Interviewer: The starting design is an 85-residue minibinder: DEFDIKEFKKLMKKYAKEFEDEDNDSFIEELMGKYPDPLDEVIVNLARIVVYYDDDPDEILKQVKNAEGGEEFLKFQMKKLKKKQ

Its target is a phage tail protein from Marinobacter: MNNPTSRKLALGLGLTAALLGSNNALAGCSIDPMIGSICMVGFNFCPRGFHEADGSLIAISSNAALFSLLGTTYGGDGRTTFALPDLRGRTPVGLGQGPGLNGTITQGQKLGQESVTLGQDNMPIHAHGATFVGDDQSAPVNIPVSDRSASNSTVPTASRNHLAVSTGGPGAAAIWSDTSSQIASVGGATTNITPGGQITVNNAGGSVPFNNRPPQLGVRYCIALQGTFPSRN

Backbone model:
Amino acid sequence: MNNPTSRKLALGLGLTAALLGSNNALAGCSIDPMIGSICMVGFNFCPRGFHEADGSLIAISSNAALFSLLGTTYGGDGRTTFALPDLRGRTPVGLGQGPGLNGTITQGQKLGQESVTLGQDNMPIHAHGATFVGDDQSAPVNIPVSDRSASNSTVPTASRNHLAVSTGGPGAAAIWSDTSSQIASVGGATTNITPGGQITVNNAGGSVPFNNRPPQLGVRYCIALQGTFPSRN
Amino acid sequence: DEFDIKEFKKLMKKYAKEFEDEDNDSFIEELMGKYPDPLDEVIVNLARIVVYYDDDPDEILKQVKNAEGGEEFLKFQMKKLKKKQ
């Protein structure tokens, strides 16, 4: 009874039975689908018994089983027509609220944005500094000295308020003239100038929309119009 | 024992009379409030056909009944509807 051939045959039959028992679920559109099941295909049409999930309005009268499952969840009037799901440019997402998530997703809900425009409320609070470094400067002050005039005075007056070459004698200098002509200027007269003004910092940026899509590959989604009605217990 | 389309239509029309002066959405909303189970939505969708379809809904109801597994589902739901009466 310990025949090596019998053990190898039994092992071979066991392995073959395990392989036959490993029927995998189909990744694509089934031949006998559940009505309303959604699948994806790599070719450019949906198989017979399926319709593209493109939001089409279809008749209740010819699709009663599907309507009984979907109702008007995806649109339609619910009297003569109803809408299919529209997966064109959309990624399906699980329903409900997962642990650690803030939002609840409901059947037929459309969400997300293809592109985004940033506003001020989408940026961190920030500021731009501006620094003005001015050079202190001295500017010459011109105080003219006029030539001699017969009208020079030893005392300044409203009309004799210009410096001039003296005409006075040994007791007092008559250096105040009504003449404003210039033969020289008082040396060393300067003033300090501290530069002032305003700095305006202009806006930057154009608020141009940008693409909010990760890398994606388009495939065709199909929904079963025909098939097995979902069973219950 | 088979799903009785005539009995189903009678029951749905009985419920619809309770909301005689309201929009059809009010009737559906009350029925959904009674049966919040997701499988009960099939019955609610068929009730919309019985109440608001312009023609005789029998061909539509027969399509659902004759789908594979459809009659057993409808029988289960009809039992739930009868227990609530």
């Amino acid at each position: 009874m310990n025949n090596p051939t019998s053990r190898k045959l039994a092992l071979g039959l066991g392995l073959t039975a395990a392989l036959l028992g490993s029927n995998n679920a189909l990744a694509g559109c089934s031949i006998d689908p559940m009505i309303g099941s959604i699948c994806m295909v790599g070719f450019n049409f949906c198989p017979r018994g399926f319709h593209e999930a493109d939001g089409s309005l279809i008749a209740i009268s010819s699709n009663a089983a599907l309507f009984s499952l979907l109702g008007t969840t995806y649109g339609g009037d619910g009297r003569t027509t109803f809408a299919l799901p529209d997966l064109r440019g959309r990624t399906p997402v699980g329903l409900g609220q997962g642990p650690g998530l803030n939002g609840t997703i409901t059947q037929g809900q459309k969400l997300g944005q293809e592109s985004v425009t940033l506003g001020q409320d989408n940026m961190p609070i920030h500021a731009h500094g501006a620094t003005f470094v001015g050079d202190d400067q001295s500017a010459p002050v011109n105080i003219p000295v006029s030539d001699r005039s017969a009208s020079n005075s030893t005392v300044p007056t409203a009309s004799r308020n210009h410096l001039a070459v003296s005409t006075g004698g040994p007791g007092a200098a008559a250096i105040w003239s009504d003449t404003s002509s210039q033969i020289a200027s008082v040396g060393g007269a300067t003033t300090n100038i501290t530069p002032g003004g305003q700095i305006t910092v202009n806006n930057a940026g154009g608020s141009v929309p940008f693409n909010n899509r990760p890398p994606q590959l388009g495939v065709r989604y199909c929904i079963a119009l025909q098939g097995t009605f979902p069973s219950r217990n | 024992d088979e799903f009785d389309i005539k009995e189903f239509k009678k029951l749905m029309k009985k419920y619809a009379k309770e909301f005689e002066d309201e929009d059809n959405d009010s009737f559906i909303e009350e029925l959904m409030g009674k049966y919040p189970d997701p499988l009960d939505e099939v019955i609610v969708n068929l009730a919309r056909i019985v109440v608001y379809y312009d023609d005789d809904p029998d061909e539509i109801l027969k399509q659902v009944k004759n789908a594979e597994g459809g009659e057993e589902f409808l029988k289960f739901q009809m039992k739930k509807l009868k227990k609530k009466q």

How does the binder sit?

Designer: On its helix 3, Asn45 hydrogen-bonds to the backbone of target Ser68, Ile49 rests on target Phe67, and Tyr52 meets target Arg79. Binder Val42, Val64 and Ala67 gather around target Phe229, while binder Phe73 lies against target Arg232. All structures and binding effects here are computed, not measured.

Interviewer: The first trial is p.Glu22Met + p.Tyr53Phe + p.Glu68Pro. Both loop glutamates lack steady target contacts, and Tyr53 grazes target Ser61 and Arg79. What happens?

Designer: The calculation favors the set, so it becomes the parent, the design on which further substitutions are made. Phe53 settles against target Ile60, Ser61 and Arg79. Pro68 meets target Thr228 and forms a backbone hydrogen bond with target Phe229, while binder Asp25 gains a salt bridge to target Arg79. Better hydrophobic packing and a stiffer loop may both contribute, but neither is isolated.

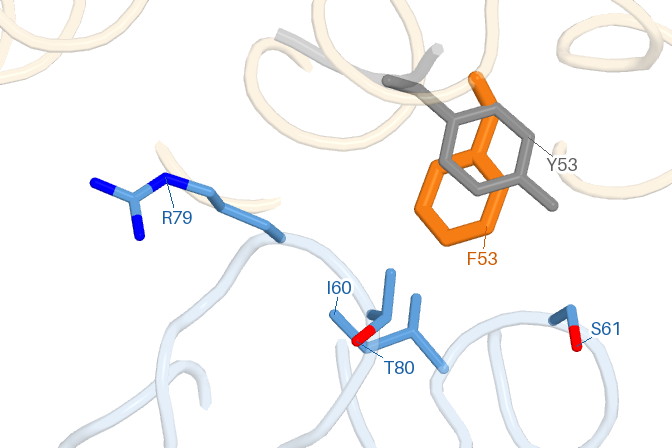
The p.Tyr53Phe site, with the old side chain gray, the new one orange, and target Ile60, Ser61, Arg79 and Thr80 blue. Dashes in these pictures mark polar contacts in a single prediction; the text counts only contacts that most of the models share.

Interviewer: What about p.Ile49Ser, where helix 3 rests on target Phe67?

Designer: Predicted binding is far weaker, with no reliable placement of the binder. Small, polar serine probably cannot replace isoleucine's hydrophobic cover over the ring.

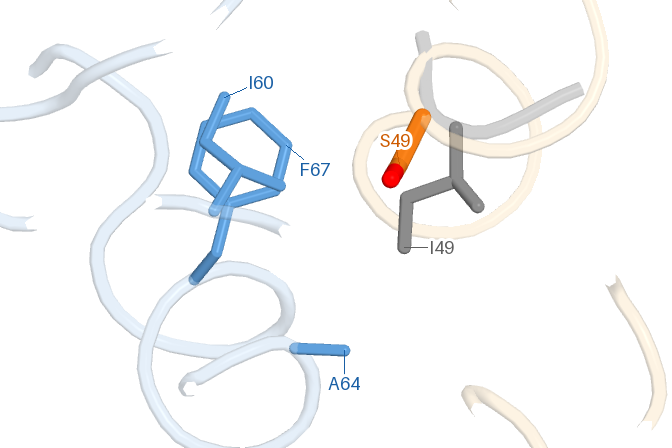
The p.Ile49Ser site with target Ile60, Ala64 and Phe67.

Interviewer: In p.Asn45Arg + p.Arg48Glu, the parent's Asn45 hydrogen-bonds to the backbone of target Phe67 and Ser68, and its Arg48 lies on target Phe67 and Gly78. How does that fare?

Designer: The pair is strongly disfavored by the calculation, and the binding position becomes uncertain. Arginine may be too long for asparagine's backbone bonds, and glutamate may lose the packing at 48. Either could suffice.

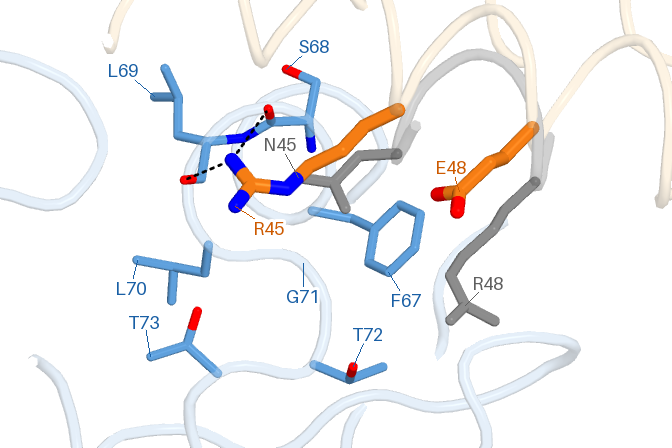
The p.Asn45Arg + p.Arg48Glu sites beside target Phe67 through Thr73.

Interviewer: And p.Asn45Tyr + p.Pro68His + p.Phe76Glu? Besides that backbone-binding asparagine, it replaces the proline on target Thr228 and Phe229 and a helix 5 ring on target Arg232.

Designer: The predicted effect is strongly negative, and no dependable complex emerges. Tyrosine could crowd the target backbone, though the other substitutions also alter contact sites.

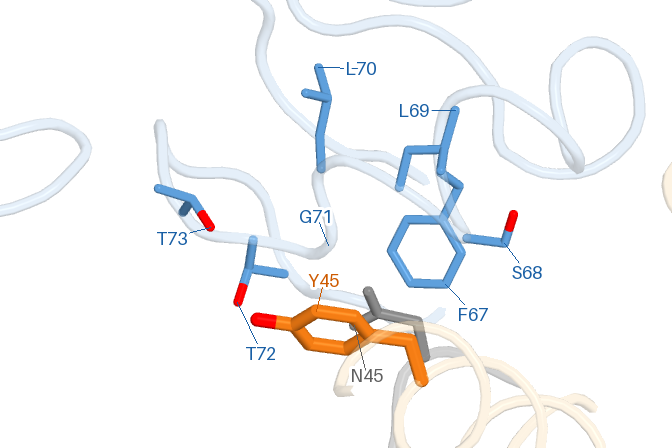
The p.Asn45Tyr site beside target Phe67 through Thr73.

Interviewer: Next is p.Asn45Thr + p.Tyr52Gln + p.Phe76Tyr. Binder Asn45 and Phe76 sit as before, and Tyr52 leans on target Gly78 and Arg79.

Designer: This is predicted to weaken binding greatly. With no trustworthy arrangement to inspect, I can only suggest that altered hydrogen bonding at 45 or the missing ring at 52 contributes.

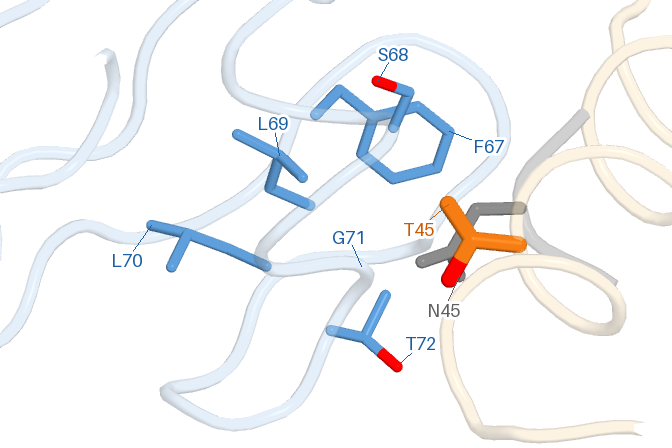
The p.Asn45Thr site beside target Phe67 through Thr72.

Interviewer: What of p.Glu20Lys + p.Ile43Asn, in a loop and helix 3? Neither old residue keeps contact with the target.

Designer: Predicted binding is stronger, and both substitutions join the parent. The new residues make no lasting target contact either, so the contacts don't explain the gain.

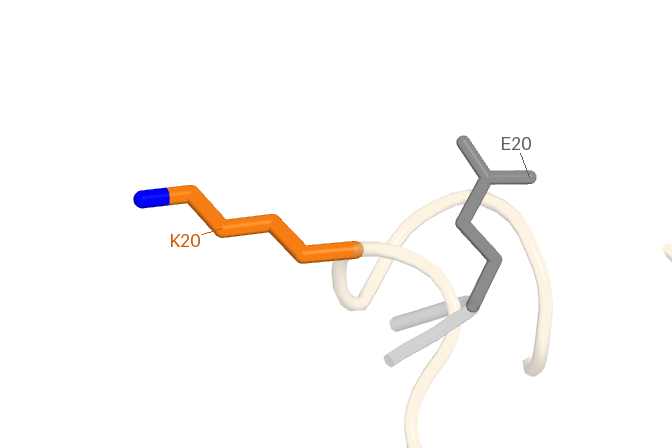
The p.Glu20Lys site, with the old binder overlaid on the new pose and no target residue close enough to draw.

Interviewer: And p.Pro57Ala, at a helix 4 position with no steady target partner?

Designer: The predicted effect is positive, and it is carried forward. Ala57 also stays out of the interface. Alanine may suit the helix better, though that is only an inference.

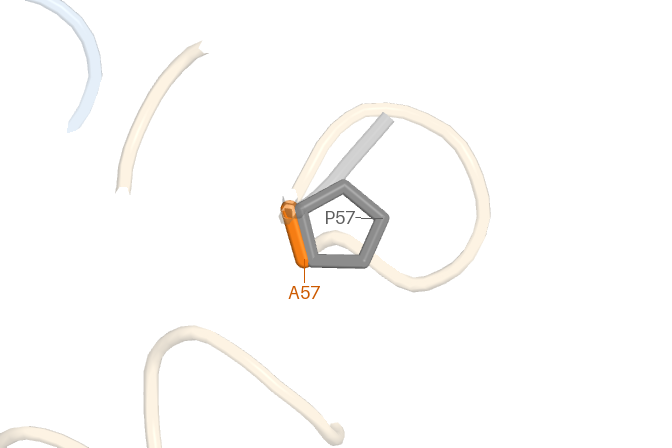
The p.Pro57Ala site, with no target residue near enough to show.

Interviewer: How about p.Asn45Thr + p.Phe53Ser? Asn45 nestles against target Phe67, Ser68 and Gly71, and Phe53 against target Ile60, Ser61 and Arg79.

Designer: The calculation strongly disfavors it. Thr45 keeps the packing and the bond to target Ser68, but loses the backbone bond to target Phe67. Ser53 merely brushes target Arg79, and binder Arg48 leaves target Phe67. New contacts elsewhere, including a salt bridge from binder Asp37 to target Arg232, apparently cannot compensate. Both trials with Thr45 fare badly, but neither isolates it.

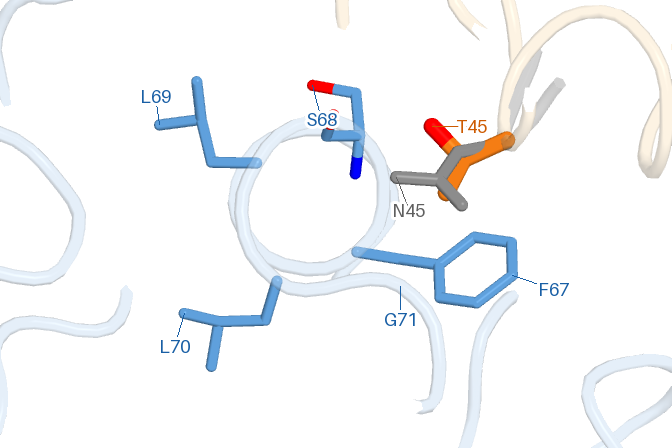
The p.Asn45Thr site beside target Phe67 through Gly71.

Interviewer: What does p.Met32Leu do? This helix 2 methionine has no regular target contact.

Designer: Predicted binding is essentially unchanged, so the parent keeps methionine. Leucine finds no target partner either, consistent with a conservative swap outside the interface.

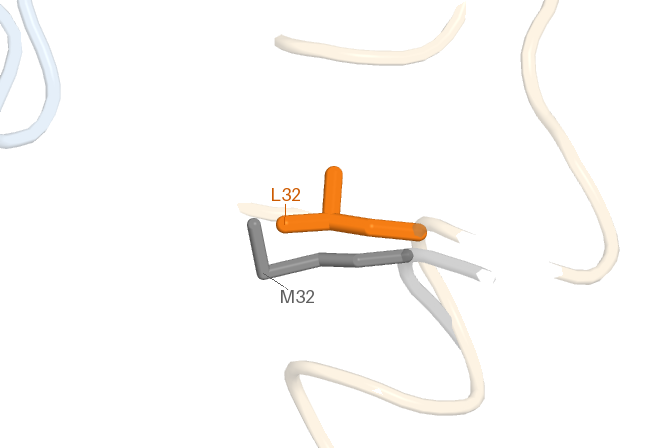
The p.Met32Leu site, with no target residue within drawing range.

Interviewer: Then p.Ala67Gly, in the binder loop where alanine touches target Phe229?

Designer: It is predicted to weaken binding and is dropped. Glycine loses that contact, and binder Gln63 loses its packing against target Ser62 and Ala64. Alanine's methyl group probably supplies both a hydrophobic contact and some restraint on the loop.

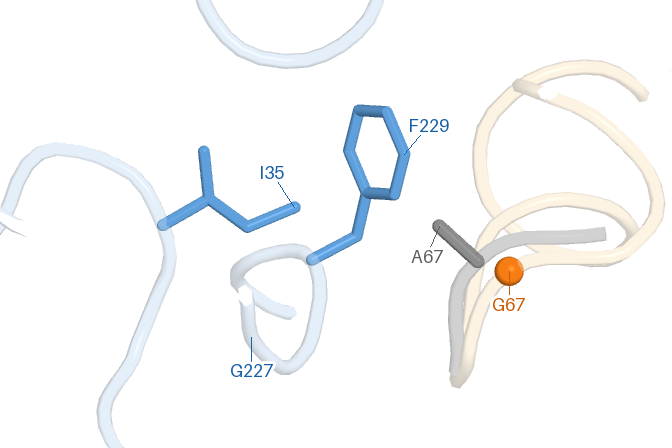
The p.Ala67Gly site with target Ile35, Gly227 and Phe229.

Interviewer: Consider p.Val64Ile + p.Phe76Ala + p.Gln77Ala. Val64 contacts target Ala64 and Phe229, Phe76 lies along target Arg232 and Asn233, and Gln77 hydrogen-bonds to that arginine.

Designer: The predicted effect is about neutral, and the parent stands. Ile64 keeps valine's partners while the alanines give up nearly all contact. Binder Val42 gains packing on target Arg232, and binder Phe73 on target Ser68. The contacts at 76 and 77 may be dispensable, or their loss may be offset.

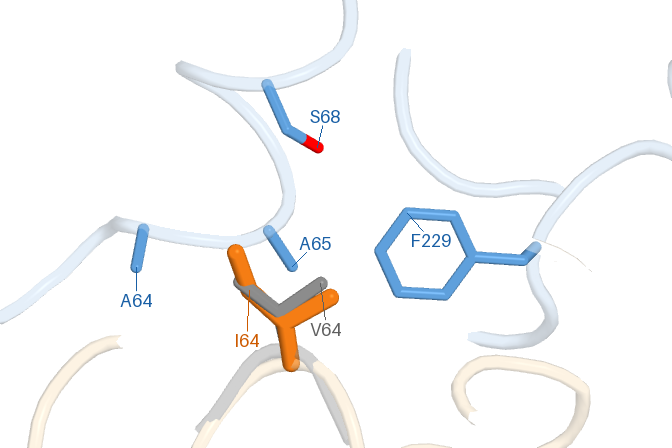
The p.Val64Ile site with target Ala64, Ala65, Ser68 and Phe229.

Interviewer: What about p.Arg48Asp alone, replacing the arginine on target Phe67 and Gly78?

Designer: Predicted binding is much weaker, and the binder has no well-defined placement. Aspartate lacks arginine's reach, and its charge may be repelled by nearby target Asp77. That would also fit the earlier trial containing glutamate here.

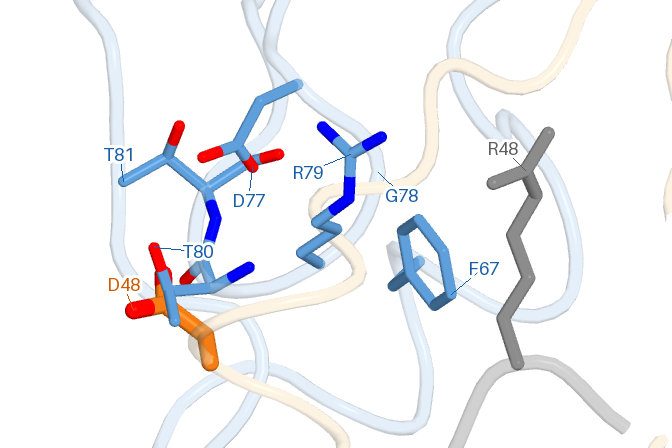
The p.Arg48Asp variant overlaid on the parent's pose, with target Phe67 and Asp77 through Thr81.

Interviewer: And p.Tyr52Leu, where the ring lies against target Arg79?

Designer: The calculation finds little difference, so tyrosine stays. Leucine still meets that arginine, suggesting an aromatic ring is not essential. Binder Asp25 loses its salt bridge, but new hydrogen bonds from binder Asp21 and Asn24, to target Arg79 and Thr72 respectively, may compensate.

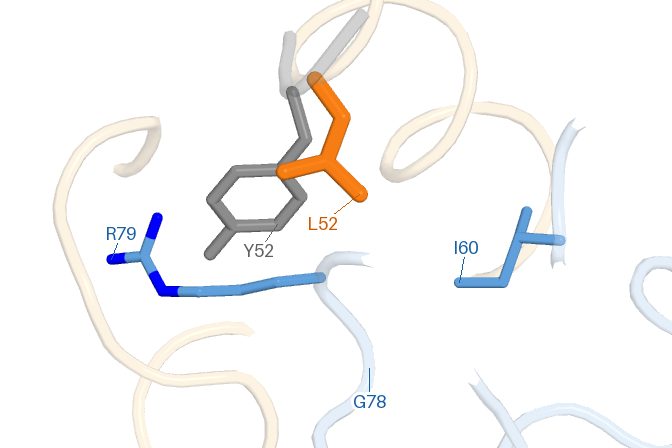
The p.Tyr52Leu site with target Ile60, Gly78 and Arg79.

Interviewer: In helix 3, Leu46 only skims target Ser68. What follows from p.Leu46Gln?

Designer: The predicted effect is large and negative. Glutamine gains a hydrogen bond to that serine, yet binder Asp25 loses its salt bridge, and binder Phe73 and Phe76 come away from target Arg232. Leucine may support the binder's own hydrophobic packing, which a new polar contact would not replace.

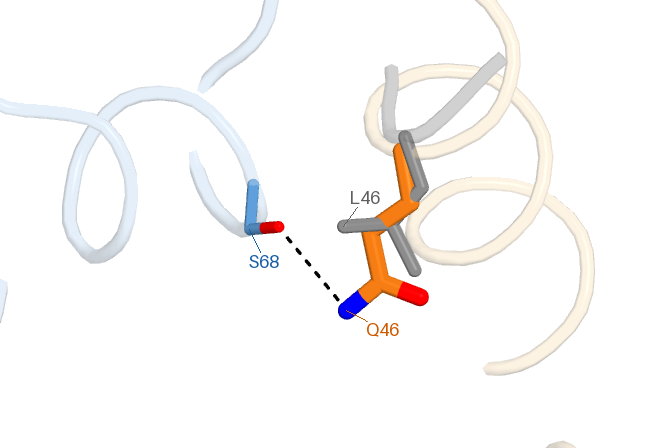
The p.Leu46Gln site with target Ser68.

Interviewer: Next is p.Val42Ile + p.Phe73Tyr + p.Gln77Arg. Val42 grazes target Ser68 and Arg232, Phe73 contacts target Leu69, Phe229 and Arg232, and Gln77 bonds to that same arginine.

Designer: Predicted binding stays about level, and the parent is retained. Ile42 and Arg77 have no stable partners, and Tyr73 keeps only target Phe229. These particular contacts with target Arg232 therefore seem to contribute little.

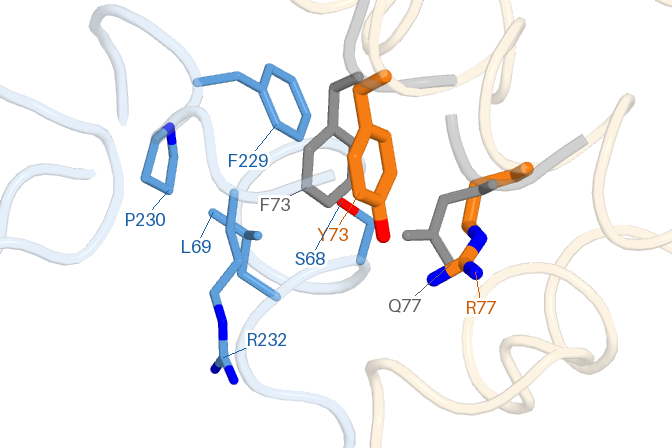
The p.Phe73Tyr + p.Gln77Arg sites with target Leu69, Phe229 and Arg232.

Interviewer: How about p.Asp25Arg + p.Phe53Val + p.Phe73Met? Asp25, in helix 2, pairs with target Arg79, and both phenylalanines have the partners already described.

Designer: The set is disfavored by the calculation. Arg25 loses the salt bridge and just brushes target Thr73, Val53 retains only target Arg79, and Met73 only target Phe229. Charge reversal and reduced packing are plausible causes, but cannot be separated.

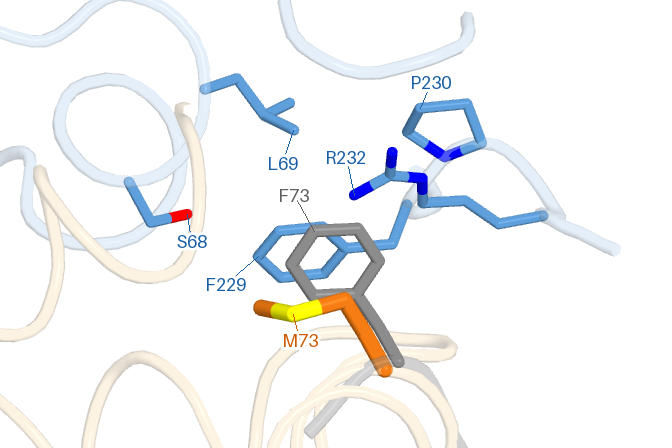
The p.Phe73Met site with target Leu69, Phe229 and Arg232.

Interviewer: And p.Val42Tyr, at the helix 3 valine that lightly touches target Ser68 and Arg232?

Designer: It is predicted to strengthen binding and is kept. Tyr42 lies against target Leu69 and Arg232. Its longer, flat side chain probably spans a gap that neither valine nor isoleucine fills.

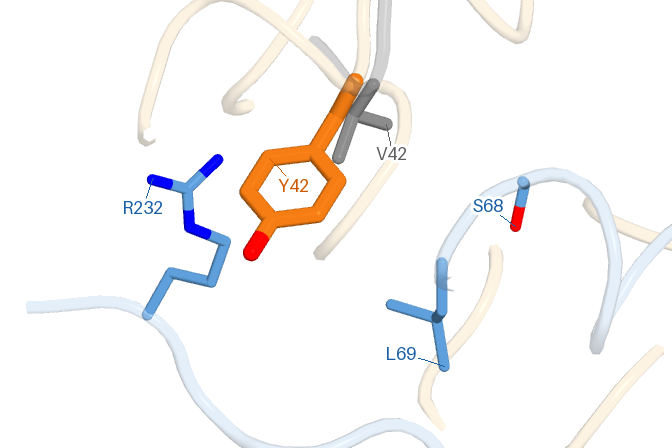
The p.Val42Tyr site with target Ser68, Leu69 and Arg232.

Interviewer: Which design comes out best overall?

Designer: The one carrying p.Glu20Lys + p.Glu22Met + p.Val42Tyr + p.Ile43Asn + p.Tyr53Phe + p.Pro57Ala + p.Glu68Pro. Its predicted binding is far stronger than the starting design's, and its interface is modelled with confidence.

Its sequence is: DEFDIKEFKKLMKKYAKEFKDMDNDSFIEELMGKYPDPLDEYNVNLARIVVYFDDDADEILKQVKNAPGGEEFLKFQMKKLKKKQ

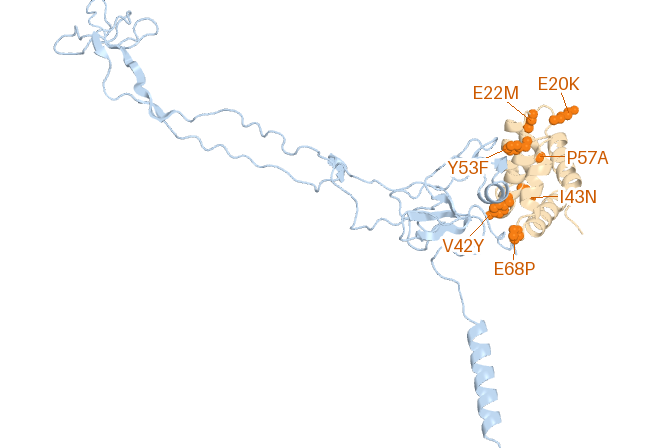
The whole final complex, with the target pale blue, the binder pale orange, and side chains that differ from the start as orange spheres.

Interviewer: So what does this target want from a binder?

Designer: The predictions favor a helix laid across target Phe67 and Ser68, with hydrophobic Ile49, long, positive Arg48 and nonpolar Leu46 on the binder side. They also appear to favor Asn45 for bonding to the target backbone, although it is never changed alone. Along that helix, they favor Tyr42 reaching target Leu69 and Arg232 and, on evidence from combined substitutions, Phe53 against target Ile60, Ser61 and Arg79. Binder position 52 accepts tyrosine or leucine.

At target Phe229, the favored design offers binder Val64, the methyl group of Ala67, the backbone of Pro68 and the ring of Phe73. Binder positions 76 and 77 seem less demanding. The predictions argue against an acid at 48, serine at 49, glycine at 67, and glutamine at 46, even though that glutamine adds a hydrogen bond.